# Redesigning a sheet-pairing minibinder against a fly peptidase S1 domain

This target poses a mixed chemical problem. Much of the site is β-strand, so a binder must cover greasy side chains and also satisfy strand backbones that can form hydrogen bonds. Charged residues of both signs sit among the greasy ones, so a side chain that suits one patch may clash with the next.

The target is a Peptidase S1 domain-containing protein from *Drosophila ananassae*, of the family that includes trypsin. All structures and binding effects described here were computed; none was measured in a laboratory.

Target sequence: MTKGTVINERFLLTKAQDMSDDPNAIEVTMVDSTGSYEFLVDMVLKHPEYQAGYENDIALLRLSSPLPSTVKPICLIINPEYKKKMADLKYSFIINENNNALRKEVGRLTSDQCATRIGKPIDQNQFCVTIPLGTKYGSPGDVIGLDLNDAGKHMFVITGFASYSSNGITIVTDVVKHTEWIAESSRKY

Starting binder, 67 residues: MSLFDDEDDLLEEVLEFLRKLIEEDDDDVDFVLFMMRKVKDKNGKERWVYVFVIYRGGKYYIIMIRV

A model of the two together, with the target as the first chain:
């Protein structure tokens, strides 16, 4: 697992959905134990193949001033070995169901299984997960990730952003399949 | 200080989630979370807030993006 390659001090990774194309319309606040700090956005970069139908629902925001050096970059999976094994890994997302559950294990389906459940193909940069019946999480914005042990340290690593749910599954934008776009965009700009 | 009552509730919700995640694991844990919530301002207008929570080395950073 290679750390710190996706969000640097100038770039935030987020969803493209409902994101303004006008950087001046976006307000960014960081809160830590010492207070609240505001940052200006000077660029919005939605994925060039983002579709209103949630395909490639991912974007980068560039801050006009860098985040403090104490805010370390987000750890994403760029290790080729993990990328090859993604379908076989144990996935979870964080939920708050009546204040009783923080993490919920979910089952990742194959692309064919996803397509069967929603009656249409999903994009190759999407995957889907099953959610338990009666659960209201798996909504847009919920985080899907892996609980990993890396060098003796337990980590929750983001692998996807939930886009929508239909027929007992949640369609997820695959962050891991976008790591090259993220790296190139953050380097170029 | 937040100008939105719903955003204060959102921040408190996020801090409670963070507290519970830290208590679940008695080892050092690093994690990054993302969530989105729709909040209302004083005028009753709804607005998406995208929230990143970064917890590393015993310190947290909550990044709220108002779209």
């Amino acid at each position: 697992m290679t750390k710190g390659t996706v969000i640097n001090e100038r770039f935030l990774l987020t969803k493209a959905q409902d994101m303004s194309d006008d950087p001046n319309a976006i307000e960014v606040t960081m809160v830590d134990s010492t207070g609240s700090y505001e940052f200006l956005v000077d660029m919005v970069l939605k994925h060039p193949e983002y579709q209103a139908g949630y395909e490639n629902d991912i974007a980068l925001l560039r801050l006009s001033s860098p985040l403090p050096s104490t805010v370390k970059p987000i750890c994403l999976i760029i290790n080729p070995e993990y990328k090859k094994k993604m379908a076989d890994l144990k996935y979870s997302f964080i939920i708050n169901e009546n204040n009783n559950a923080l993490r919920k294990e979910v089952g990742r389906l194959t692309s064919d299984q996803c397509a069967t459940r929603i009656g249409k193909p999903i994009d190759q940069n999407q995957f889907c997960v099953t959610i338990p019946l009666g659960t209201k999480y798996g909504s847009p914005g919920d985080v899907i990730g892996l609980d990993l042990n890396d060098a003796g340290k337990h980590m929750f690593v983001i692998t996807g952003f939930a886009s929508y749910s239909s027929n007992g599954i949640t369609i997820v934008t695959d962050v891991v399949k976008h790591t090259e776009w993220i790296a190139e965009s953050s380097r170029k700009y | 200080m937040s100008l939105f009552d719903d955003e204060d509730d959102l921040l408190e919700e996020v801090l409670e989630f963070l507290r519970k995640l830290i208590e679940e694991d008695d080892d050092d844990v690093d994690f990054v979370l993302f969530m989105m919530r729709k909040v209302k301002d004083k005028n009753g207008k709804e607005r998406w807030v995208y929230v990143f929570v970064i917890y590393r080395g015993g310190k947290y950073y909550i990044i709220m993006i108002r779209v």

The binder is one helix followed by three strands. In the starting model, its helix lay near the target's Ile94 to Asn99. Strand 1 paired with the target backbone at His154 and Phe156, and strand 3 paired at Glu27, Thr29 and Val31. This design was the first reference.

## F52Y/Y60K/I62A/R66K

This candidate combined F52Y/Y60K/I62A/R66K, on binder strands 2 and 3. Computed binding went down sharply, and the starting design stayed the reference. There, Phe52 packed against the target's Leu13, Thr14 and Ile74, and Tyr60 against Asp32 and Ser33. Ile62 and Arg66 made backbone hydrogen bonds with Val31 and Glu27. The new complex had no reliable modelled arrangement, so its contacts could not be read. The polar hydroxyl added by F52Y may have suited that greasy contact poorly, but the four edits cannot be separated.

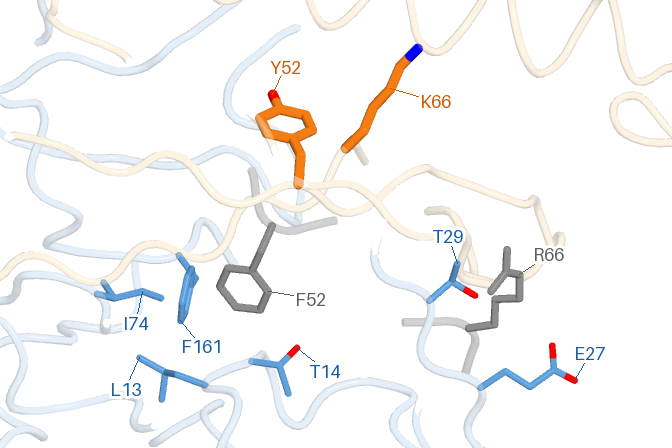
Close-up of R66K and F52Y laid onto the earlier design's pose, with old side chains gray, new ones orange and target residues, including Leu13, Thr14, Glu27 and Thr29, blue. Each close-up shows one of several predicted models, with close polar atoms joined by dashes; the text goes by what most predictions agree on, which may be fewer bonds.

## M36R

M36R changed one residue on binder strand 1. Computed binding went up, and the edit was carried into the reference. Met36 had packed on the target's Lys15, Pro140 and Gly141; Arg36 instead formed a salt bridge with Asp18. The binder's unchanged Arg66 also gained a salt bridge with Glu27. The likely reason is charge: arginine can answer Asp18, and methionine cannot.

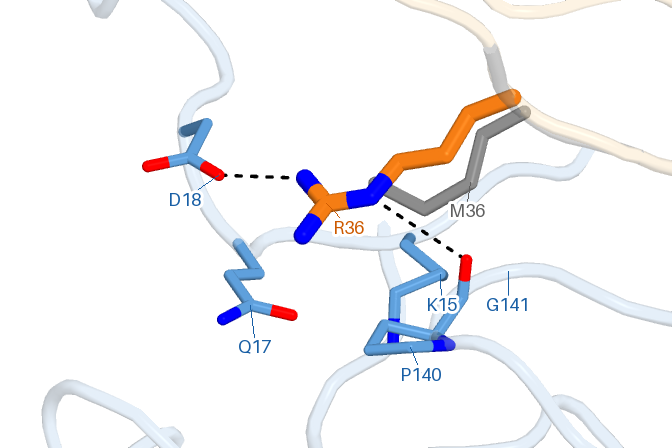
Close-up of M36R with the target's Lys15, Gln17, Asp18, Pro140 and Gly141.

## R47W

R47W was a single edit on binder strand 2. Predicted affinity stayed about level, so the reference kept Arg47. That arginine's side chain had bonded to the backbone of the target's Ala25 and formed a salt bridge with Glu27. Trp47 packed on Glu27 but lost both polar interactions. Elsewhere, the binder's Phe17 and Val67 gained contacts, while Tyr61 lost Met30. The broad tryptophan side chain may have made up for the missing charge.

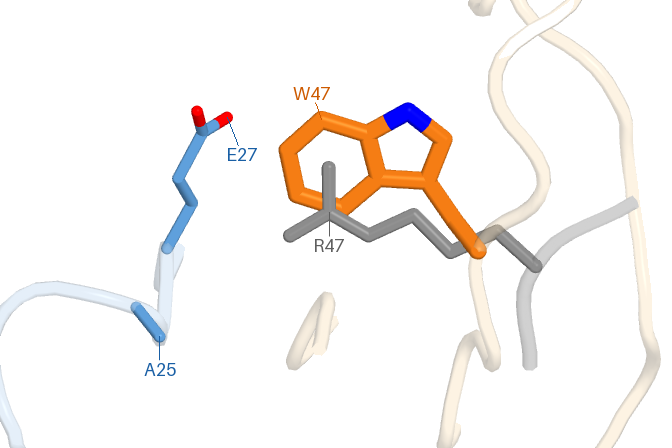
Close-up of R47W with the target's Ala25 and Glu27.

## R36I

R36I put a greasy side chain at the position just changed on strand 1. The modelled interface deteriorated, and Arg36 stayed in the reference. Ile36 packed on the target's Lys15 and Gly141 but had no salt bridge with Asp18, and the binder's Trp48 lost its hydrogen bond to the same aspartate. As with methionine, an uncharged side chain probably left Asp18 poorly answered.

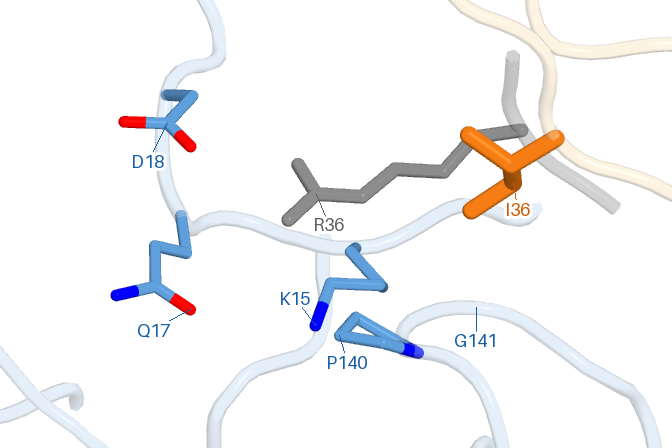
Close-up of R36I with the target's Lys15, Gln17, Asp18, Pro140 and Gly141.

## E24D/V32R/L33V/F34V

E24D/V32R/L33V/F34V altered the end of the binder's helix and three neighbors on strand 1. Predicted affinity fell steeply, and the reference was unchanged. In it, Glu24 only grazed the target near Arg103, Val32 packed on Ile74 and Ile158, and Leu33 on Ile94. Phe34 covered a patch including Val143 and Phe161, and its backbone bonded with Val143. No dependable pose emerged for the new complex. V32R may have placed a charge against greasy isoleucines, though the blame cannot be assigned.

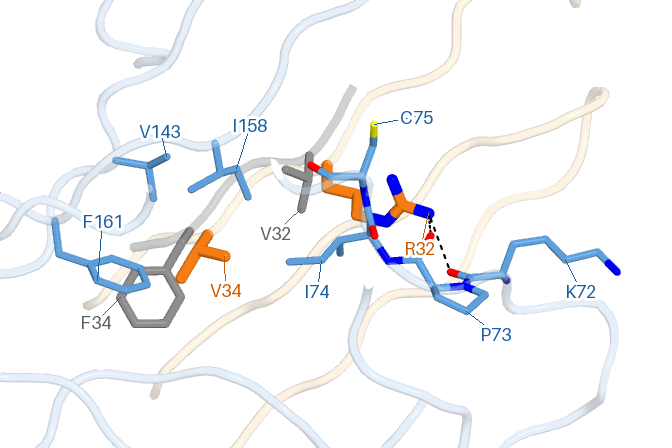
Close-up of F34V and V32R with target residues including Lys72, Ile74, Val143, Ile158 and Phe161.

## F17W/M35D/R56F/Y60L

F17W/M35D/R56F/Y60L spread edits over the helix and all three strands. Computed binding dropped by a large margin, so none was kept. The reference's Phe17 packed on the target's Ile94, Ile95, Asn96 and Ala101, while Met35 had only slight contact near Asp142. Arg56 packed on Lys72, and its side chain bonded to the backbone of Lys72 and Pro73. Tyr60 lay against Asp32 and Ser33. The altered complex was too uncertain to interpret. One plausible cost is that phenylalanine at 56 cannot replace arginine's polar bonds, but no edit was isolated.

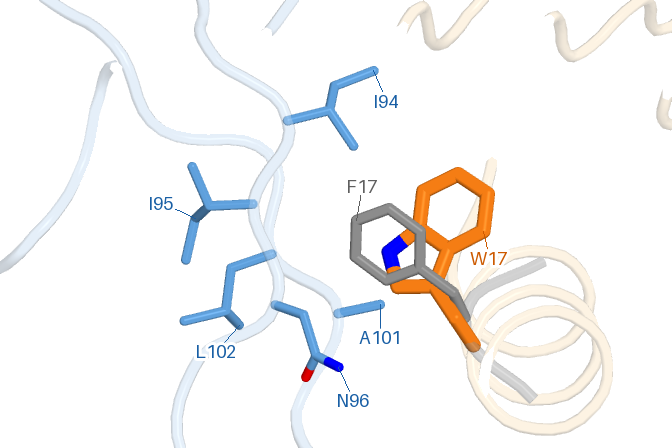
Close-up of F17W laid onto the earlier design's pose, with the target's Ile94, Ile95, Asn96, Ala101 and Leu102.

## F34V/M35Y/Y50W

F34V/M35Y/Y50W joined two strand 1 edits to one on strand 2. The modelled interface deteriorated badly, and the reference stood. Its Phe34 packed on target residues including Thr14, Val143 and Phe161; Met35 made little contact. Tyr50 packed on Met19, and its side chain bonded to the backbone of Gln17. The model offered no trustworthy replacement contacts. Valine is much smaller than phenylalanine and may have left the patch at 34 underfilled, but F34V had again been tested only in company.

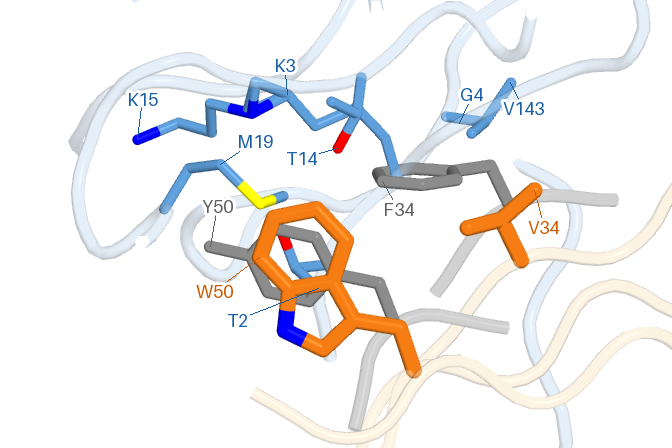
Close-up of F34V and Y50W with target residues including Thr14, Lys15, Met19 and Val143.

## V29S/L33V/R36P/M64I

V29S/L33V/R36P/M64I changed a loop residue, two strand 1 residues and one on strand 3. Predicted affinity fell, and the reference was retained. Ser29 and Val33 made only slight contact, where Val29 had packed on the target's His154 and Leu33 on Ile94. Pro36 packed on Gly141 but lost the salt bridge with Asp18. Ile64 kept its backbone bond with Thr29. Losing the charge at 36 is a likely contributor, in line with R36I, but the other edits may also have mattered.

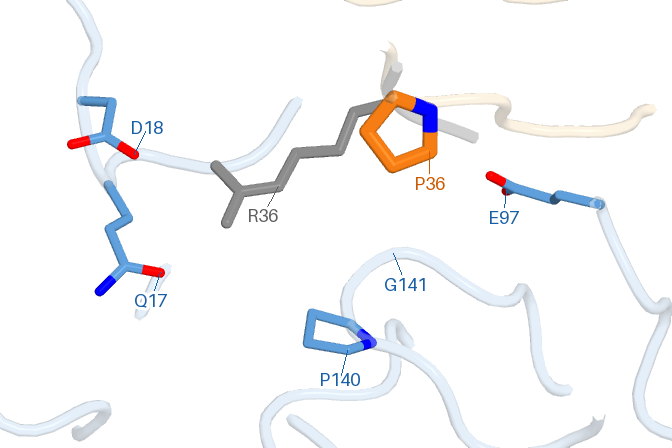
Close-up of R36P with the target's Gln17, Asp18, Glu97, Pro140 and Gly141.

## F17G/Y60Q/I65L

F17G/Y60Q/I65L touched the helix and strand 3. Computed binding fell far below the reference, which did not change. There, Phe17 packed around the target's Ile94 to Asn96, Tyr60 on Asp32 and Ser33, and Ile65 on Leu12, Val28 and Leu61. The new arrangement could not be modelled with confidence. Y60Q removed an aromatic ring, as Y60K and Y60L had, which may have hurt; all three were tested only alongside other edits.

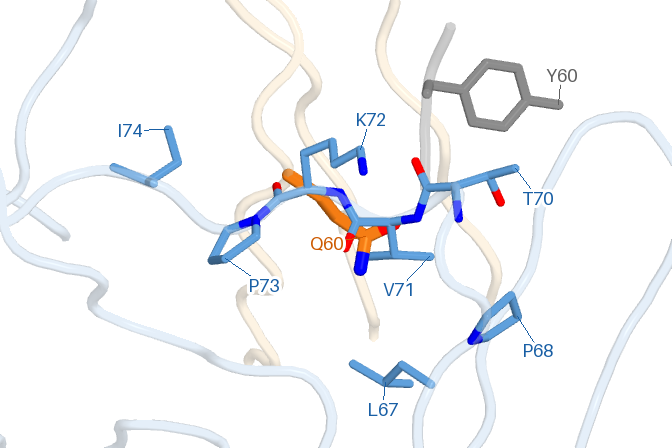
Close-up of Y60Q laid onto the earlier design's pose, with target residues including Leu67, Thr70, Val71 and Lys72.

## V29S/I62L/R66K

V29S/I62L/R66K changed one loop residue and two on strand 3. The modelled interface improved, and all three edits entered the reference. Ser29 only grazed the target's Arg103 and His154. Leu62 kept its backbone bond with Val31, and Lys66 kept its own with Glu27, while exchanging a salt bridge with Glu27 for a hydrogen bond to Thr29. Some neighboring contacts were gained and others lost, including two with Met30. These changes do not clearly explain the gain. Lysine did preserve the positive charge near Glu27, but the benefit belongs to the set.

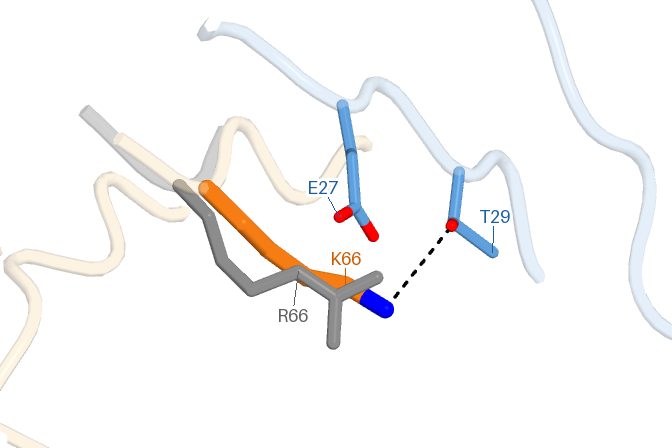
Close-up of R66K with the target's Glu27 and Thr29.

## L21G/S29Q/I65L

L21G/S29Q/I65L altered the helix, the following loop and strand 3. Predicted affinity fell heavily, and the reference kept its residues. Leu21 had packed on the target's Ile94 and Ala101, Ser29 had made slight contact, and Ile65 had packed on Leu12, Met19, Val28 and Leu61. The new contacts were unreadable. Glycine has no side chain to cover the greasy surface facing position 21, a possible cause that this group cannot confirm.

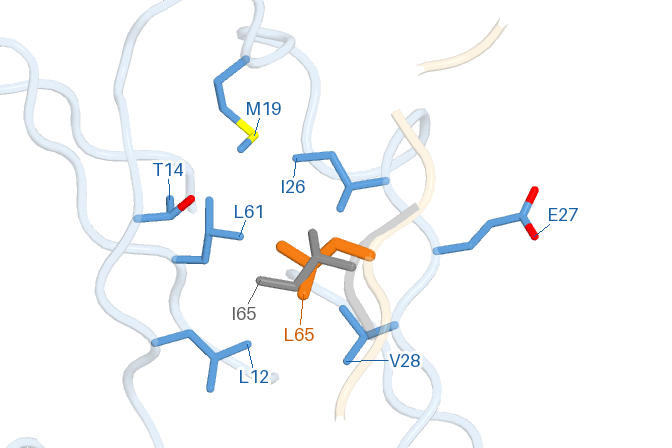
Close-up of I65L with target residues including Leu12, Met19, Val28 and Leu61.

## S29T/M35S/I63N/V67T

S29T/M35S/I63N/V67T made four changes across the binder's loops and strands. Computed binding went down a great deal, and nothing was carried forward. In the reference, Ile63 packed on the target's Leu12 and Val67 on Met19 and Ser20, while Ser29 and Met35 were only lightly involved. The model did not settle on a usable pose. I63N may have set a polar group against greasy Leu12, but its share of the loss is unknown.

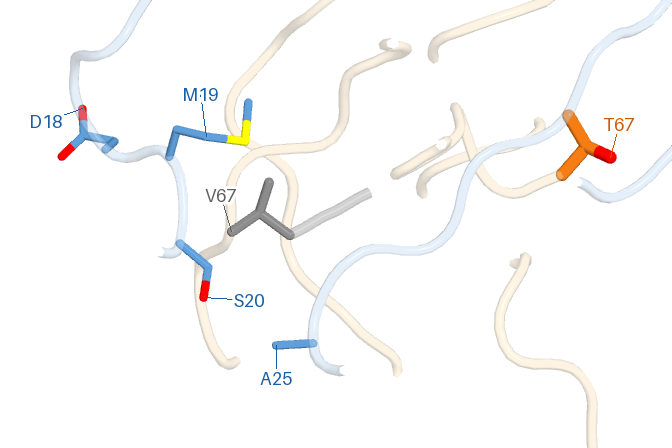
Close-up of V67T laid onto the earlier design's pose, with the target's Asp18, Met19, Ser20 and Ala25.

## L21I/F52M/Y61Q/L62E

L21I/F52M/Y61Q/L62E changed one helix residue and three strand residues. The modelled interface deteriorated severely, leaving the reference in place. There, Leu21 packed on the target's Ile94 and Ala101, and Phe52 on Leu13, Thr14 and Phe161. Tyr61 packed on Asp32, Thr70 and Val71, with its side chain also bonded to the backbone of Thr70. Leu62 paired with Val31 through its backbone. No new contacts could be trusted. L62E brought a negative charge close to greasy Val31, a possible penalty among four inseparable edits.

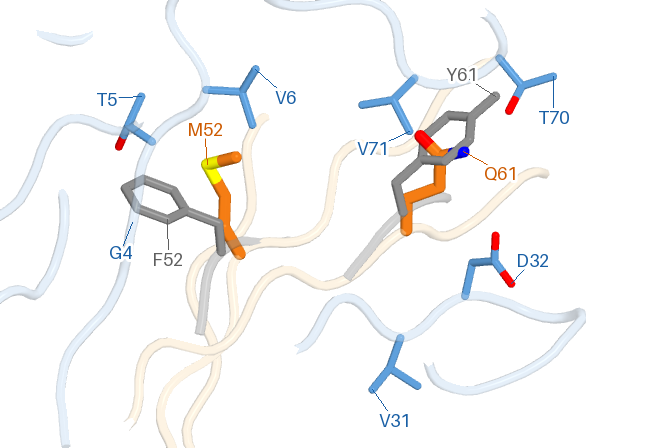
Close-up of Y61Q and F52M with target residues including Val31, Asp32, Thr70 and Val71.

## D25Y/Y61F/K66P

D25Y/Y61F/K66P affected the helix and strand 3. Predicted affinity dropped sharply, and the reference remained. Asp25 had formed a salt bridge with the target's Arg103, Tyr61 had bonded to the backbone of Thr70, and Lys66 had paired with Glu27 through its backbone. The resulting pose was not credible enough to compare. Proline has less capacity for backbone hydrogen bonding, so K66P may have disturbed the strand pairing, though the other edits also removed polar interactions.

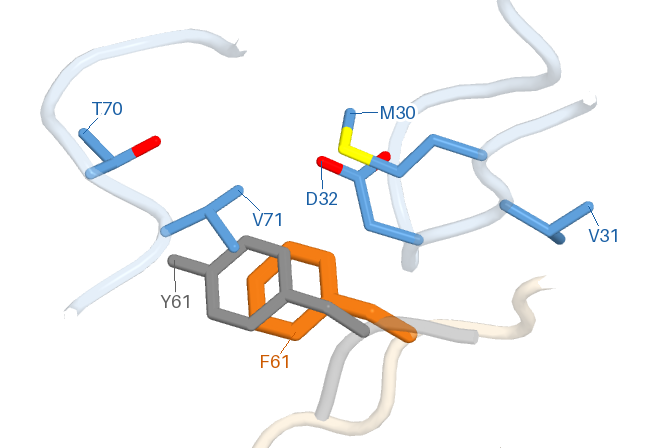
Close-up of Y61F laid onto the earlier design's pose, with the target's Met30, Val31, Asp32, Thr70 and Val71.

## K20Q/D25F/L33V/M64L

K20Q/D25F/L33V/M64L changed two helix residues and one each on strands 1 and 3. Computed binding went up, and the whole set joined the reference. Gln20's side chain bonded to the backbone of the target's Asn99 and Ala101, where Lys20 had reached only Asn99. Phe25 gave up the salt bridge with Arg103 but packed on Ile94, Arg103 and Phe156. Val33 packed on Ile94 and Phe156, and Leu64 kept its backbone bond with Thr29. Greasy coverage by Phe25 may have outweighed the lost charge pair, but the gain is shared by four edits.

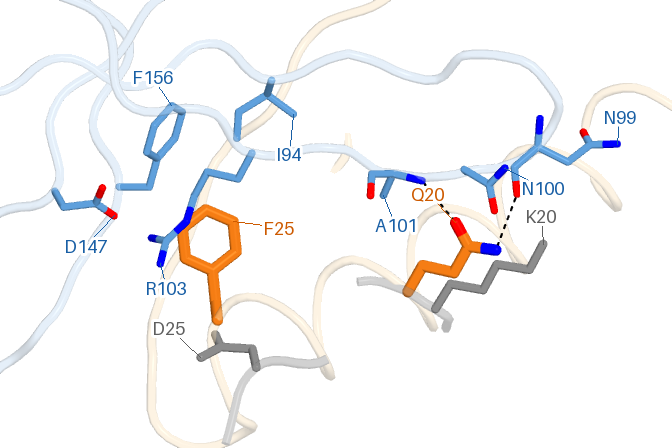
Close-up of D25F and K20Q with target residues including Ile94, Asn99, Ala101, Arg103 and Phe156.

## D30R

D30R reversed the charge of one residue on strand 1. Predicted affinity fell by a large margin, so Asp30 stayed. Asp30 had formed a salt bridge with the target's Lys153 and backbone bonds with His154 and Phe156. Arg30 kept only the Phe156 pairing, packed on Met155, and sat near the like-charged Lys3. The binder's Asp28 also lost its backbone bond to Lys153. Swapping attraction for repulsion is the probable cause, and here a single edit carries the effect.

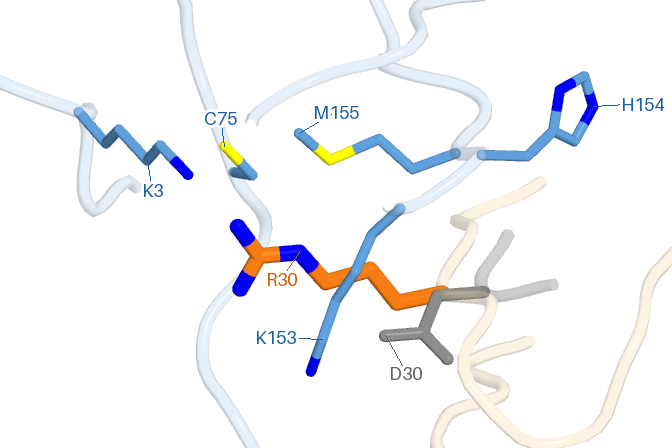
Close-up of D30R with the target's Lys3, Cys75, Lys153, His154 and Met155.

## E13Y/S29F/L64N

E13Y/S29F/L64N altered the helix, the loop and strand 3. The modelled interface became far worse, and the reference was left alone. Glu13 had barely met the target's Asn96 and Asn99, Ser29 had packed on and hydrogen-bonded to His154, and Leu64 had paired with Thr29 through its backbone. The prediction gave no firm view of what replaced them. Phe29 is bulky and cannot supply serine's side-chain hydrogen bond, a possible but unisolated problem.

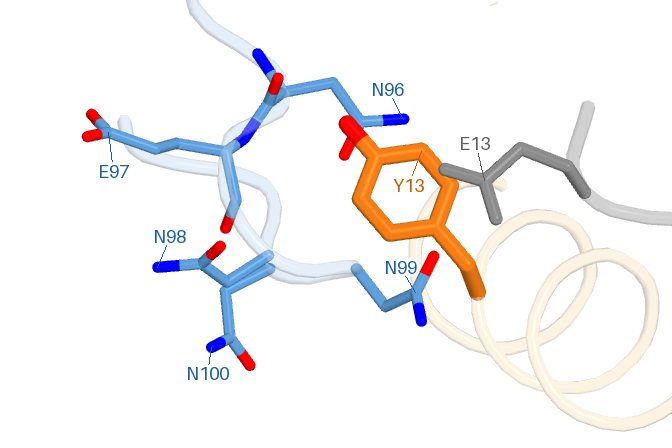
Close-up of E13Y laid onto the earlier design's pose, with the target's Asn96, Glu97, Asn98, Asn99 and Asn100.

## F17V

F17V shortened one side chain on the helix. Computed binding was essentially unchanged, and the reference kept Phe17. Phe17 had packed on the target's Ile95, Asn96 and Ala101; Val17 only skimmed Asn96 and Ala101. Elsewhere, the binder's Gln20 gained a hydrogen bond to Asn100 and Arg37 packed on Asn96, while Phe52 and Val67 each lost a contact. The new contacts may have offset the smaller side chain.

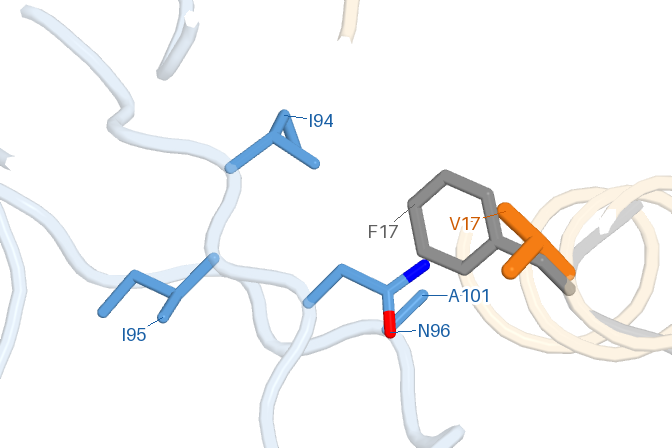
Close-up of F17V with the target's Ile94, Ile95, Asn96 and Ala101.

## The overall best design

The best design was the reference formed by K20Q/D25F/L33V/M64L on top of M36R and V29S/I62L/R66K. Its predicted affinity was far above that of the starting design, and its modelled interface was confident.

Final binder sequence: MSLFDDEDDLLEEVLEFLRQLIEEFDDDSDFVVFMRRKVKDKNGKERWVYVFVIYRGGKYYLILIKV

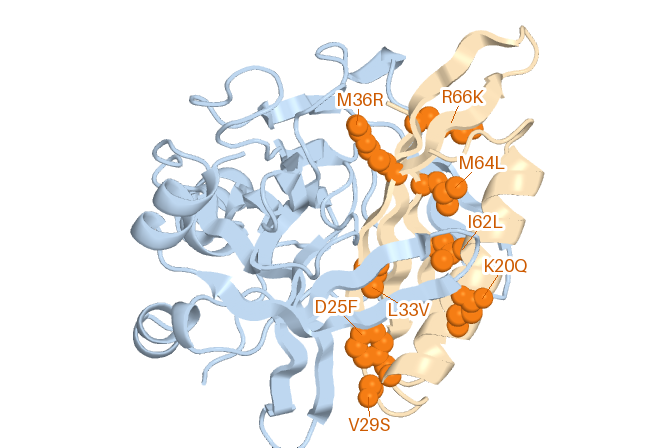
The whole final complex, with the target pale blue, the binder pale orange and the side chains that differ from the start shown as orange spheres.

## What this target wants from a binder

The clearest lessons concern charge. The predictions favor arginine at binder position 36, facing the target's Asp18: it outranked methionine and isoleucine in single-edit comparisons, and proline appeared only in a losing group. They also favor aspartate at 30, facing Lys153; a positive charge there is best avoided.

Strand 3 carries the backbone pairing with Glu27, Thr29 and Val31. Leucine at 62 and 64 and lysine at 66 all arrived in improving groups. Alanine or glutamate at 62, asparagine at 64 and proline at 66 occurred only in groups that did far worse, so they are poor first choices, not proven faults.

Greasy side chains look suitable at 21, 32, 34, 52, 63 and 65, where they cover nonpolar parts of the target. Tyrosine at 50, 60 and 61 and arginine at 56 also merit keeping, since every group that replaced them lost heavily. None of those replacements was tested alone.

Some positions are more forgiving. Phenylalanine and valine scored alike at 17, as did arginine and tryptophan at 47. Glutamine at 20, phenylalanine at 25 and valine at 33 belong to the best design, yet L33V also appeared in losing groups. Serine at 29 likewise had mixed company, while larger replacements for it appeared only in losing groups.

For the next round, the predictions favor keeping the charge pairs and strand pairing, then testing the greasy and tyrosine positions one edit at a time.